# Changing an antibody Fv at the surface of a putative dehydratase

The binder, an antibody Fv, covers an acidic helix near the target's N-terminus, its neighbouring loops and an arginine-rich helix near the C-terminus. The target is a putative pterin-4-alpha-carbinolamine dehydratase.

Target sequence: MPQDAKLSAEEIAHALEPLPGWEVKAGKLHKEYRFPDFSRAMGFMVTSAFAIEAMNHHPEWCNVYNRVTVELISHDVGGITRRDVRLAAKLEETAQKML

Starting binder: VH: EVQLVQSGAEVKKPGASVKVSCKASGYTFTDDEIYWVRQAPGQGLEWIGEIYPDDSDTNFNEKFKSRATLTVDTSTSTAYLELSSLRSEDTAVYYCARGLLRFYWGQGTLVTVSS VL: DIQMTQSPSSLSASVGDRVTITCKASQNIGTAVAWFQQKPGKAPKGLIYSAKNLQSGVPSRFSGSGSGTDFTLTISSLQPEDFATYYCQQTRQKPWTFGQGTKVEIK

Backbone model:
């Protein structure tokens, strides 16, 4: 399937305005979530999995206790695209339910 | 050159519906969302909602959610706002704009609702 | 919803003056503020994004600053073409909301 174009730095800056704590790090969108406990962190990941599967766009992420570190990139274009931004927005929606 | 060209002015009666078009050119239509904003005479700006042209996903200001419908036709690179159950307070200039880069706005469409 | 309150509602200034317009958010929005210029009968034009970044093609006499709840748009040397109404917009949280506008009139 044709994919969105790689975003410029200006486009990324606009896109991150509603996404607090998200930044560009090593060419990827990056955020670390800290939840009250492990159950909330796991609930965030499991709940997010439904949106991830629906979008067919997967994060590089890991969990340590109450923390979930998320990195987003579109490997097919070698950069950050609208798909990464839209997934970050979905993750924010889900995280608000678990924080 | 990026352009958003809107349909012409409309005069409607209370209770009717209006459909405003916004034709995009100069960029890949599916690369960016389309915002809709209105401005009542002598008033400030009010966000109505947005649509992602690639999959038709939408977000609305709750104020308009029950009466507004946003659609796109990717074959003509055109976005549409339909607002139903019109009232006199819906009299406004309606604008479309690119969501990611808010530099590009349509020229506006005046909708007048009067008996 | 996040409310954006602009001040002043209007101002009169001479060509060459330094003009400052402020915008206050009802809660912390980081730097998620855009500034727009609107001339009568025209669509708004973007000036500033992310509180301080100049949109491409906008003259360097325009600048923005602030973070948190207090934001400023500054025109360092007012020109005749800067007669317009200016709006701030928060872009942190939907629904996107605008300030009520500041009308800049030339003396």
């Amino acid at each position: 399937m044709p994919q969105d174009a790689k975003l410029s730095a200006e486009e990324i800056a606009h896109a991150l305005e509603p996404l607090p704590g998200w930044e560009v790090k090593a060419g990827k969108l990056h955020k670390e979530y800290r939840f009250p406990d492990f159950s909330r962190a796991m609930g965030f990941m499991v709940t997010s999995a439904f949106a991830i599967e629906a979008m067919n766009h997967h994060p590089e992420w890991c969990n340590v206790y109450n923390r979930v570190t998320v990195e987003l990139i579109s490997h097919d274009v070698g950069g950050i695209t609208r798909r990464d931004v839209r997934l970050a927005a979905k993750l924010e929606e889900t995280a608000q339910k678990m924080l | 050159e990026v352009q958003l060209v809107q349909s012409g002015a409309e005069v409607k009666k209370p209770g009717a519906s209006v459909k405003v078009s916004c034709k995009a050119s100069g960029y890949t239509f599916t690369d960016d969302e389309i915002y809709w904003v209105r401005q009542a005479p002598g008033q400030g700006l009010e966000w109505i909602g947005e649509i992602y042209p690639d999959d038709s996903d939408t977000n609305f200001n709750e104020k308009f959610k029950s009466r507004a419908t946003l659609t796109v036709d990717t074959s003509t690179s055109t976005a549409y706002l339909e607002l139903s159950s019109l009232r006199s307070e819906d009299t406004a200039v309606y604008y479309c704009a690119r969501g990611l880069l808010r530099f590009y706005w349509g020229q506006g469409t005046l909708v007048t609702v009067s008996s | 919803d996040i409310q954006m309150t602009q001040s002043p509602s209007s101002l009169s200034a001479s060509v060459g003056d330094r003009v400052t317009i402020t915008c206050k958010a009802s809660q912390n929005i980081g730097t998620a503020v855009a500034w727009f210029q609107q001339k009568p009968g025209k669509a708004p034009k973007g000036l500033i994004y992310s509180a301080k970044n100049l949109q491409s093609g906008v003259p360097s006499r325009f600048s923005g600053s602030g973070s948190g709840t207090d934001f400023t748009l500054t025109i360092s040397s007012l020109q005749p073409e800067d007669f317009a109404t200016y709006y701030c917009q928060q872009t942190r949280q939907k629904p996107w909301t605008f300030g009520q506008g500041t009308k800049v009139e030339i003396k």

All structures and binding effects here are computed estimates, and none has been measured. H: and L: mark the binder's heavy and light chains, each numbered sequentially; unprefixed residues belong to the target. Each mutant is made from, and compared with, the current lead, initially the starting binder.

## H:p.Leu100Asn/L:p.Tyr49Pro

Q: What do asparagine in CDR-H3 and proline in the light framework do?

A: The modelled interaction gets much weaker. H:Leu100 lay against Leu7 and Ala15, and L:Tyr49 against Glu10 and His14, but the mutant cannot be placed reliably. Lost nonpolar surface or a backbone distorted by proline could be responsible.

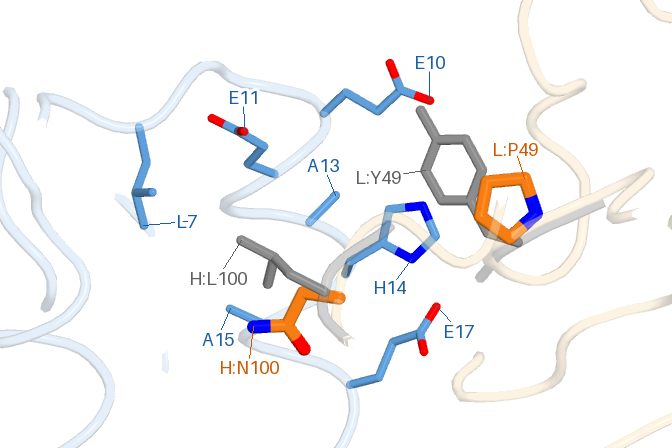
H:p.Leu100Asn/L:p.Tyr49Pro overlaid on the earlier pose near Leu7, His14 and Ala15, with old side chains gray, new ones orange and target residues blue. Each close-up shows one of several predicted models, with close polar atoms joined by dashes; a bond that most other predictions lack is treated as absent in the text.

## H:p.Tyr52Asp/L:p.Arg92Met

Q: How do these CDR-H2 and CDR-L3 changes fare?

A: Predicted binding is about the same, so the lead stays. H:Asp52 trades the ring's contact with Arg86 for a salt bridge to Arg82, and L:Met92 touches Pro18 as well as Pro20. Losses elsewhere, including H:Asp55's bridge to Arg86, may offset these gains.

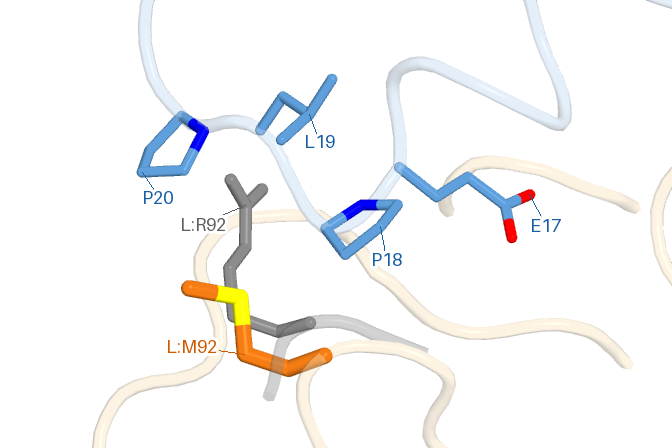
L:p.Arg92Met beside Pro18 and Pro20.

## H:p.Arg102Phe/H:p.Phe103Lys

Q: What if aromatic and basic side chains trade places in CDR-H3?

A: The modelled interaction hardly changes, and the lead stays. H:Phe102 gives up arginine's hydrogen bond to His14 and salt bridge to Glu17, suggesting that these are dispensable here. Neither residue at H:103 engages the target steadily.

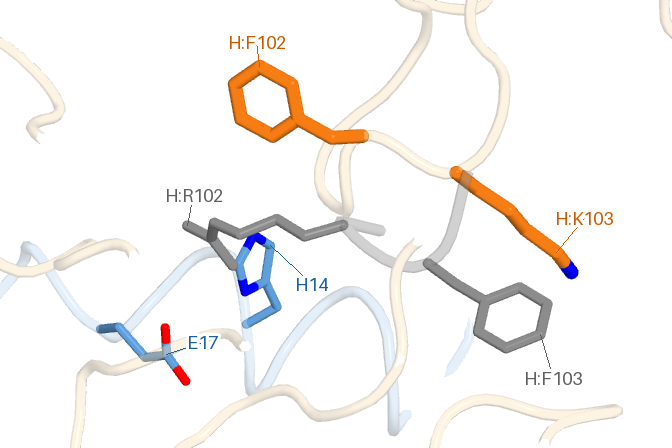
H:p.Arg102Phe/H:p.Phe103Lys with His14 and Glu17.

## H:p.Asp31Ser

Q: What does removing this CDR-H1 charge do?

A: The mutant is expected to be a stronger binder and becomes the current lead. H:Asp31 made a backbone hydrogen bond with Arg82 but sat near the equally negative Asp4. Serine only grazes Arg82, so relief of repulsion probably explains the gain.

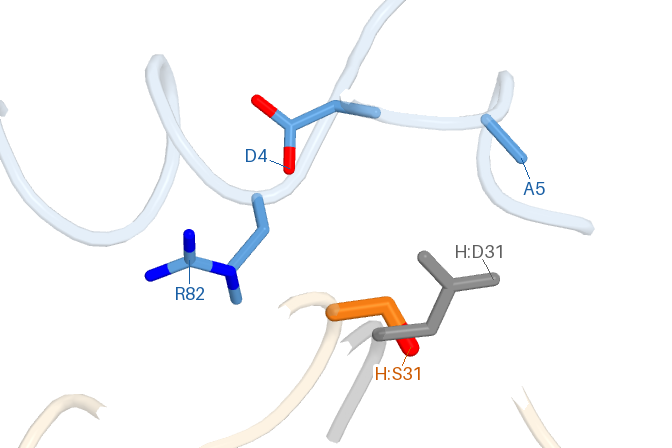
H:p.Asp31Ser near Asp4, Ala5 and Arg82.

## H:p.Leu101Lys/L:p.Ser56Asn

Q: How do lysine in CDR-H3 and asparagine in CDR-L2 fare?

A: The modelled interaction weakens, and both are dropped. H:Leu101 touched Glu11 and His14; lysine keeps only Glu11, without forming a salt bridge. L:Asn56 hydrogen-bonds to Glu10, which serine merely brushed, but this apparently fails to compensate.

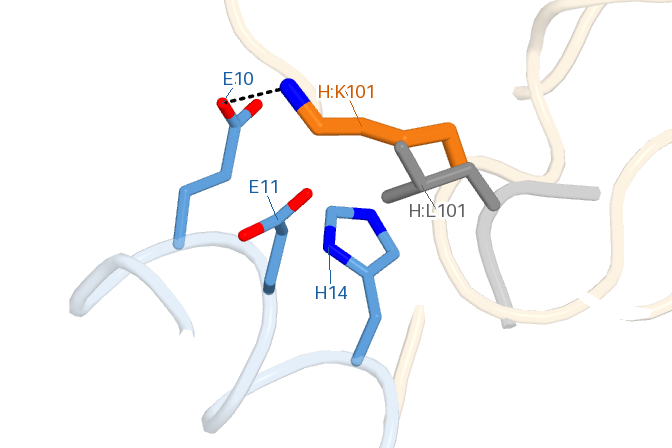
H:p.Leu101Lys beside Glu10, Glu11 and His14.

## H:p.Phe103Leu/L:p.Lys94Tyr

Q: What follows from changing both CDR3 loops?

A: A weaker binder is expected, so the lead stands. Neither position holds a steady target contact before or after. H:Arg102 loses its bridge to Glu17, but that loss was tolerated earlier, leaving the result largely unexplained.

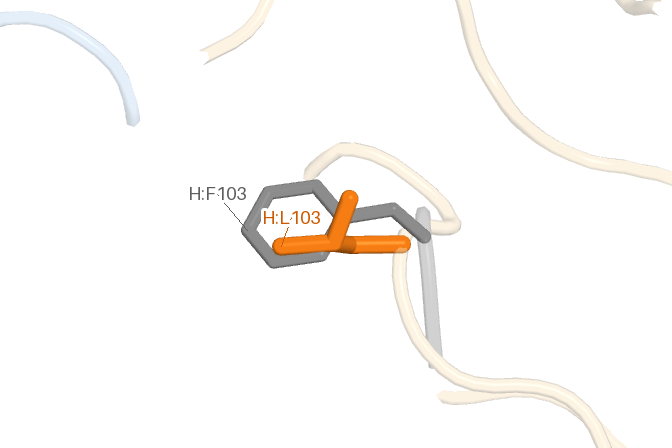
H:p.Phe103Leu with the old binder overlaid on the new pose and no target residue close enough to draw.

## H:p.Leu100Tyr

Q: How does an aromatic ring fare at this CDR-H3 position?

A: The modelled interaction gets weaker, and leucine stays. Tyrosine keeps the Ala15 contact and reaches His14, adding a backbone hydrogen bond. Its neighbour H:Leu101 loses His14, however, so the ring may displace useful packing.

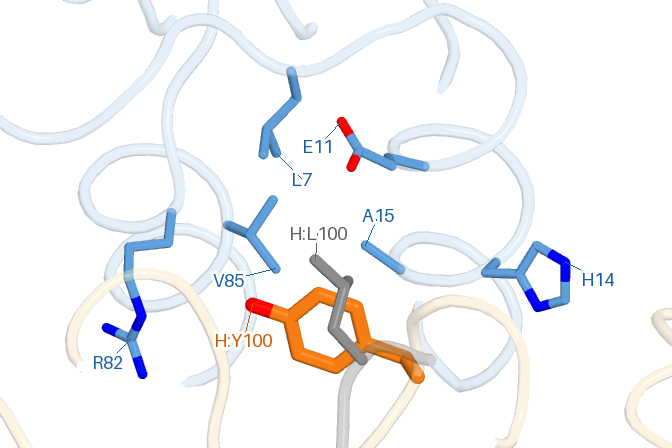
H:p.Leu100Tyr among Leu7, His14 and Ala15.

## H:p.Asp54Phe/H:p.Asp57Glu

Q: What happens when two CDR-H2 aspartates are replaced?

A: The mutant is expected to be a much stronger binder and takes over as lead. H:Phe54 gives up salt bridges to Arg82 and Arg86 to nestle against Met1, Pro2, Asp4 and Arg83. The longer H:Glu57 keeps the bridge to Arg86 and also reaches Lys90. H:Thr28 and H:Thr30 now meet the target's N-terminal loop, which the ring may help hold in place.

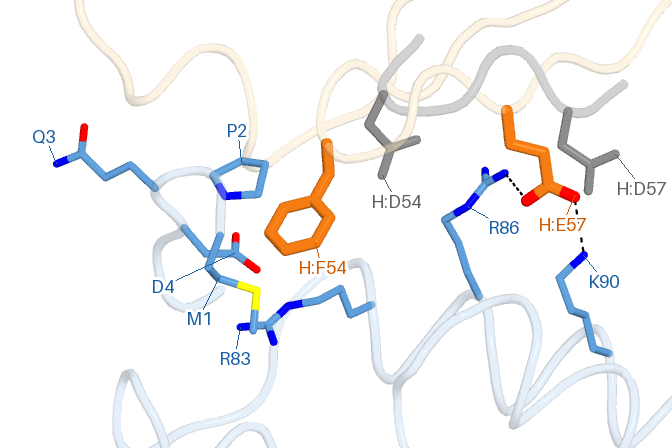
H:p.Asp54Phe/H:p.Asp57Glu with Met1, Pro2, Asp4, Arg83, Arg86 and Lys90.

## H:p.Ser31Thr/H:p.Tyr52Gln

Q: How do threonine in CDR-H1 and glutamine in CDR-H2 compare with the lead?

A: Predicted binding is far weaker, and neither is kept. In this lead H:Tyr52 rests against Arg82, Arg83 and Arg86 and hydrogen-bonds to Arg83's backbone; glutamine offers just a hydrogen bond to Arg86. H:Thr31 keeps serine's Ala5 contact but leaves Asp4 for Leu7 and Glu11. Either change could explain why H:Thr28 and H:Thr30 lose the N-terminal loop.

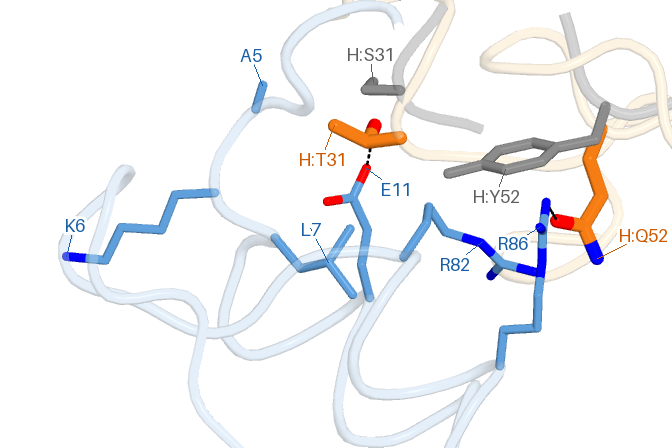
H:p.Ser31Thr/H:p.Tyr52Gln near Ala5, Glu11 and Arg86, with the old binder overlaid on the new pose.

## H:p.Glu33Asp

Q: What does shortening this CDR-H1 acid do?

A: The modelled interaction weakens sharply, so glutamate stays. It lay along Arg82 and formed a salt bridge with Arg86, whereas aspartate bridges to Arg82 instead. Contacts with Pro2, Gln3 and Asp4 are lost too, suggesting that glutamate's reach helps position the loop.

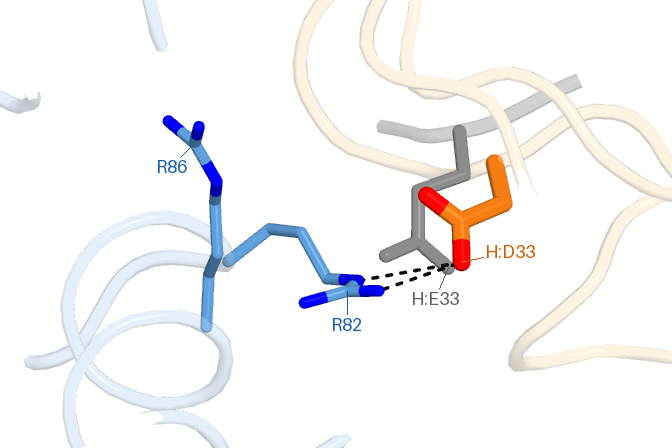
H:p.Glu33Asp with Arg82 and Arg86.

## H:p.Leu101Met/H:p.Phe103Lys

Q: What do methionine and lysine do together in CDR-H3?

A: A stronger binder is expected, and this becomes the current lead. In the preceding lead H:Phe103 covered Glu10, Glu11 and His14, while H:Leu101 had no steady contact. H:Met101 takes over that patch, and H:Lys103 only skims Glu10. Flexible methionine may fit the helix better, and lysine suits its acidity, but their contributions cannot be separated.

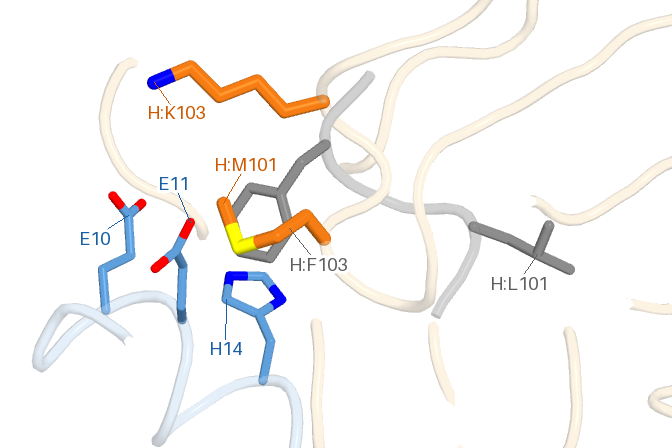
H:p.Leu101Met/H:p.Phe103Lys near Glu10, Glu11 and His14, with the old binder overlaid on the new pose.

## L:p.Gln55His

Q: How does histidine fare in CDR-L2?

A: The modelled interaction gets weaker, and glutamine stays. L:Gln55 leaned on His14, whereas histidine finds no lasting contact, perhaps because its ring fits differently. H:Arg98 also loses its salt bridge to Glu11.

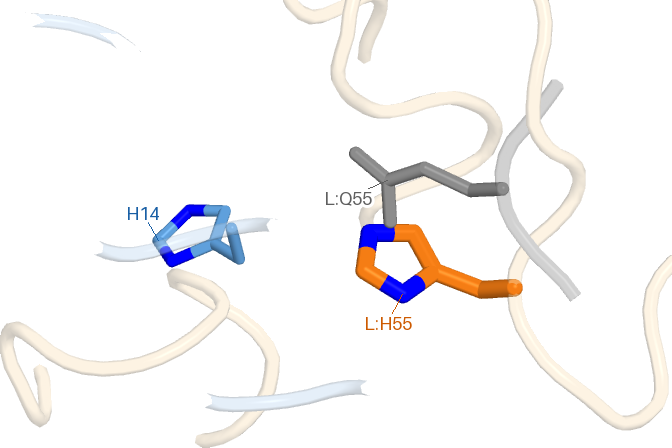
L:p.Gln55His near His14.

## H:p.Asp32Thr/L:p.Thr91Ser

Q: What comes of these CDR-H1 and CDR-L3 changes?

A: The mutant is expected to bind more weakly and is set aside. Neutral H:Thr32 cannot keep aspartate's salt bridge to Arg82. L:Ser91 still hydrogen-bonds to Glu17 but, lacking threonine's methyl group, no longer presses against it. Either loss could matter.

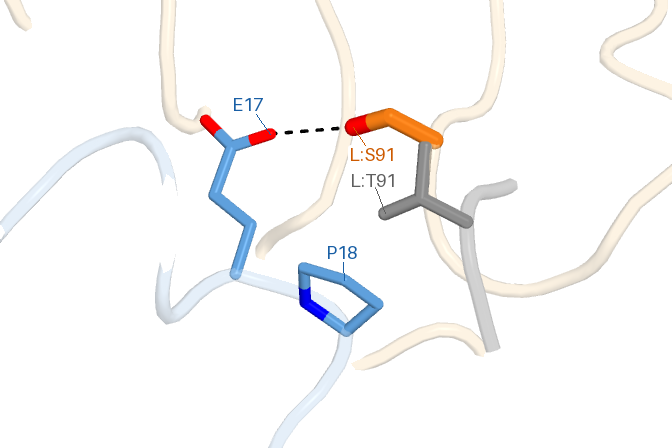
L:p.Thr91Ser beside Glu17 and Pro18.

## H:p.Tyr52Asp/L:p.Thr91Leu

Q: How does aspartate in CDR-H2 fare alongside leucine in CDR-L3?

A: The modelled interaction is much weaker, so the lead holds. H:Asp52 forms salt bridges with Arg82 and Arg86 but surrenders the ring's packing and its hydrogen bond to Arg83's backbone. L:Leu91 touches Glu17 but has no hydroxyl to bond with it. CDR-H1 also loses contacts with Gln3 and Asp4.

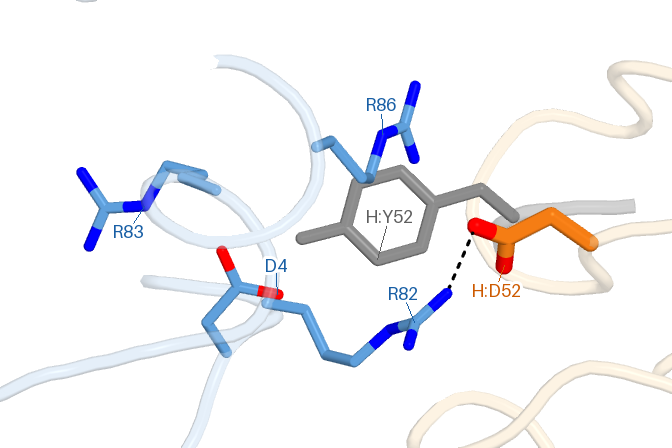
H:p.Tyr52Asp with Asp4, Arg82, Arg83 and Arg86.

## H:p.Phe54Arg/L:p.Gln55Tyr

Q: What about arginine in CDR-H2 with tyrosine in CDR-L2?

A: A far weaker binder is expected, and both are dropped. H:Arg54 pairs with Asp4 and hydrogen-bonds to Pro2's backbone, but brings positive charge close to Arg83. L:Tyr55 keeps the His14 contact and adds a hydrogen bond. Repulsion and CDR-H1's lost contacts with the N-terminal loop may outweigh these gains.

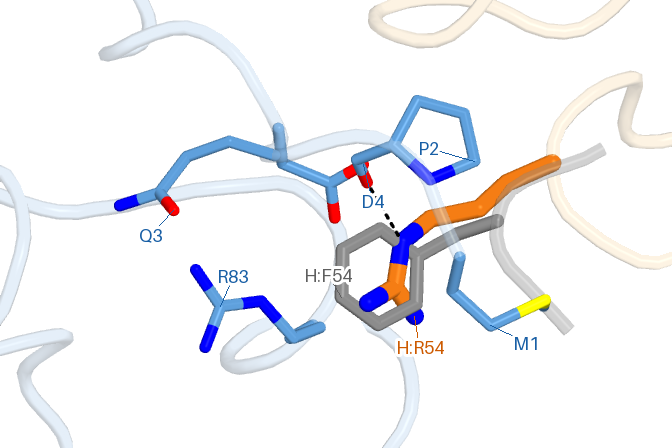
H:p.Phe54Arg among Met1, Pro2, Asp4 and Arg83.

## H:p.Phe54Asp

Q: What if this position alone returns to its starting residue?

A: Predicted binding weakens, so phenylalanine stays. The pose shifts, and aspartate loses Met1, Pro2, Asp4 and Arg83, only grazing Arg86. Because H:Glu57 is still present, this mutant shows that the ring itself contributes in the model.

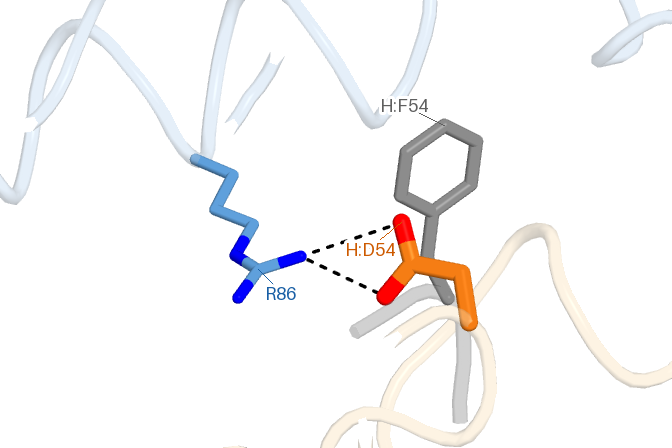
H:p.Phe54Asp near Arg86, with the old binder overlaid on the new pose.

## H:p.Tyr52Asp/L:p.Ser56Phe

Q: How does the CDR-H2 aspartate fare with phenylalanine in CDR-L2?

A: The modelled interaction gets far weaker, leaving the lead unchanged. H:Asp52 again bridges to Arg82 and Arg86 but loses Arg83, and L:Phe56 forfeits the hydrogen bond that serine makes to Glu10 in this lead. H:p.Tyr52Asp was tolerated in an early pairing, so tyrosine may matter more once H:Phe54 is present.

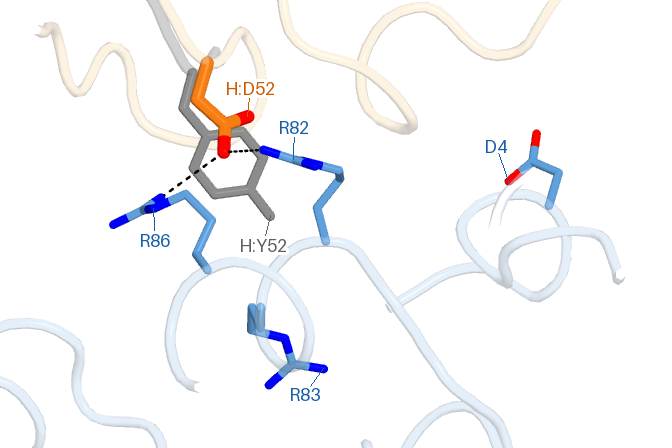
H:p.Tyr52Asp near Arg82, Arg83 and Arg86.

## H:p.Phe54Thr

Q: How does a small, neutral side chain fare here?

A: The mutant is expected to be a weaker binder and is not kept. Threonine touches Gln3 and hydrogen-bonds to Asp4, but leaves Met1, Pro2 and Arg83. It probably lacks the ring's broad nonpolar surface for spanning them.

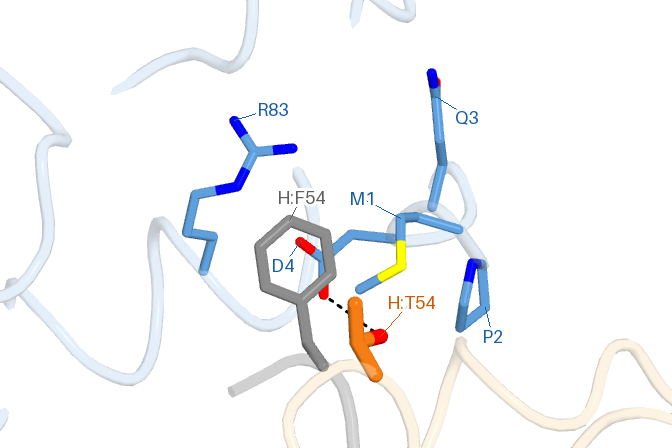
H:p.Phe54Thr among Met1, Pro2, Gln3, Asp4 and Arg83.

## The final lead and what the target favors

The best design carries H:p.Asp31Ser/H:p.Asp54Phe/H:p.Asp57Glu/H:p.Leu101Met/H:p.Phe103Lys. It has a confidently modelled interface and is expected to bind much more strongly than the starting binder.

Final binder: VH: EVQLVQSGAEVKKPGASVKVSCKASGYTFTSDEIYWVRQAPGQGLEWIGEIYPFDSETNFNEKFKSRATLTVDTSTSTAYLELSSLRSEDTAVYYCARGLMRKYWGQGTLVTVSS VL: DIQMTQSPSSLSASVGDRVTITCKASQNIGTAVAWFQQKPGKAPKGLIYSAKNLQSGVPSRFSGSGSGTDFTLTISSLQPEDFATYYCQQTRQKPWTFGQGTKVEIK

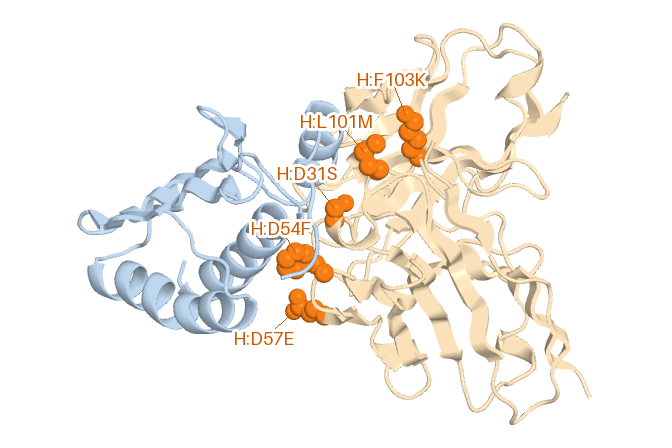
The final complex, with the target pale blue, the binder pale orange and side chains that differ from the start as orange spheres.

At the target's N-terminal loop, the predictions favor phenylalanine at H:54, against Met1, Pro2 and Arg83, and small, neutral serine at H:31, beside Asp4.

On the basic helix they favor acids at H:32 for Arg82, H:33 for Arg86 and H:57 for Arg86 and Lys90, with glutamate's length mattering at H:33. Tyrosine appears to suit H:52, lying against the arginines, although it was never changed alone.

Along the acidic helix and the loop after it, they favor leucine at H:100, methionine at H:101 paired with lysine at H:103, and glutamine at L:55 against His14. L:Thr91, which both touches and hydrogen-bonds to Glu17, also seems worth keeping.

The predictions argue against placing like charges beside Asp4 or Arg83, enlarging H:100 to tyrosine, and trading the final lead's CDR-H2 rings for salt bridges or hydrogen bonds.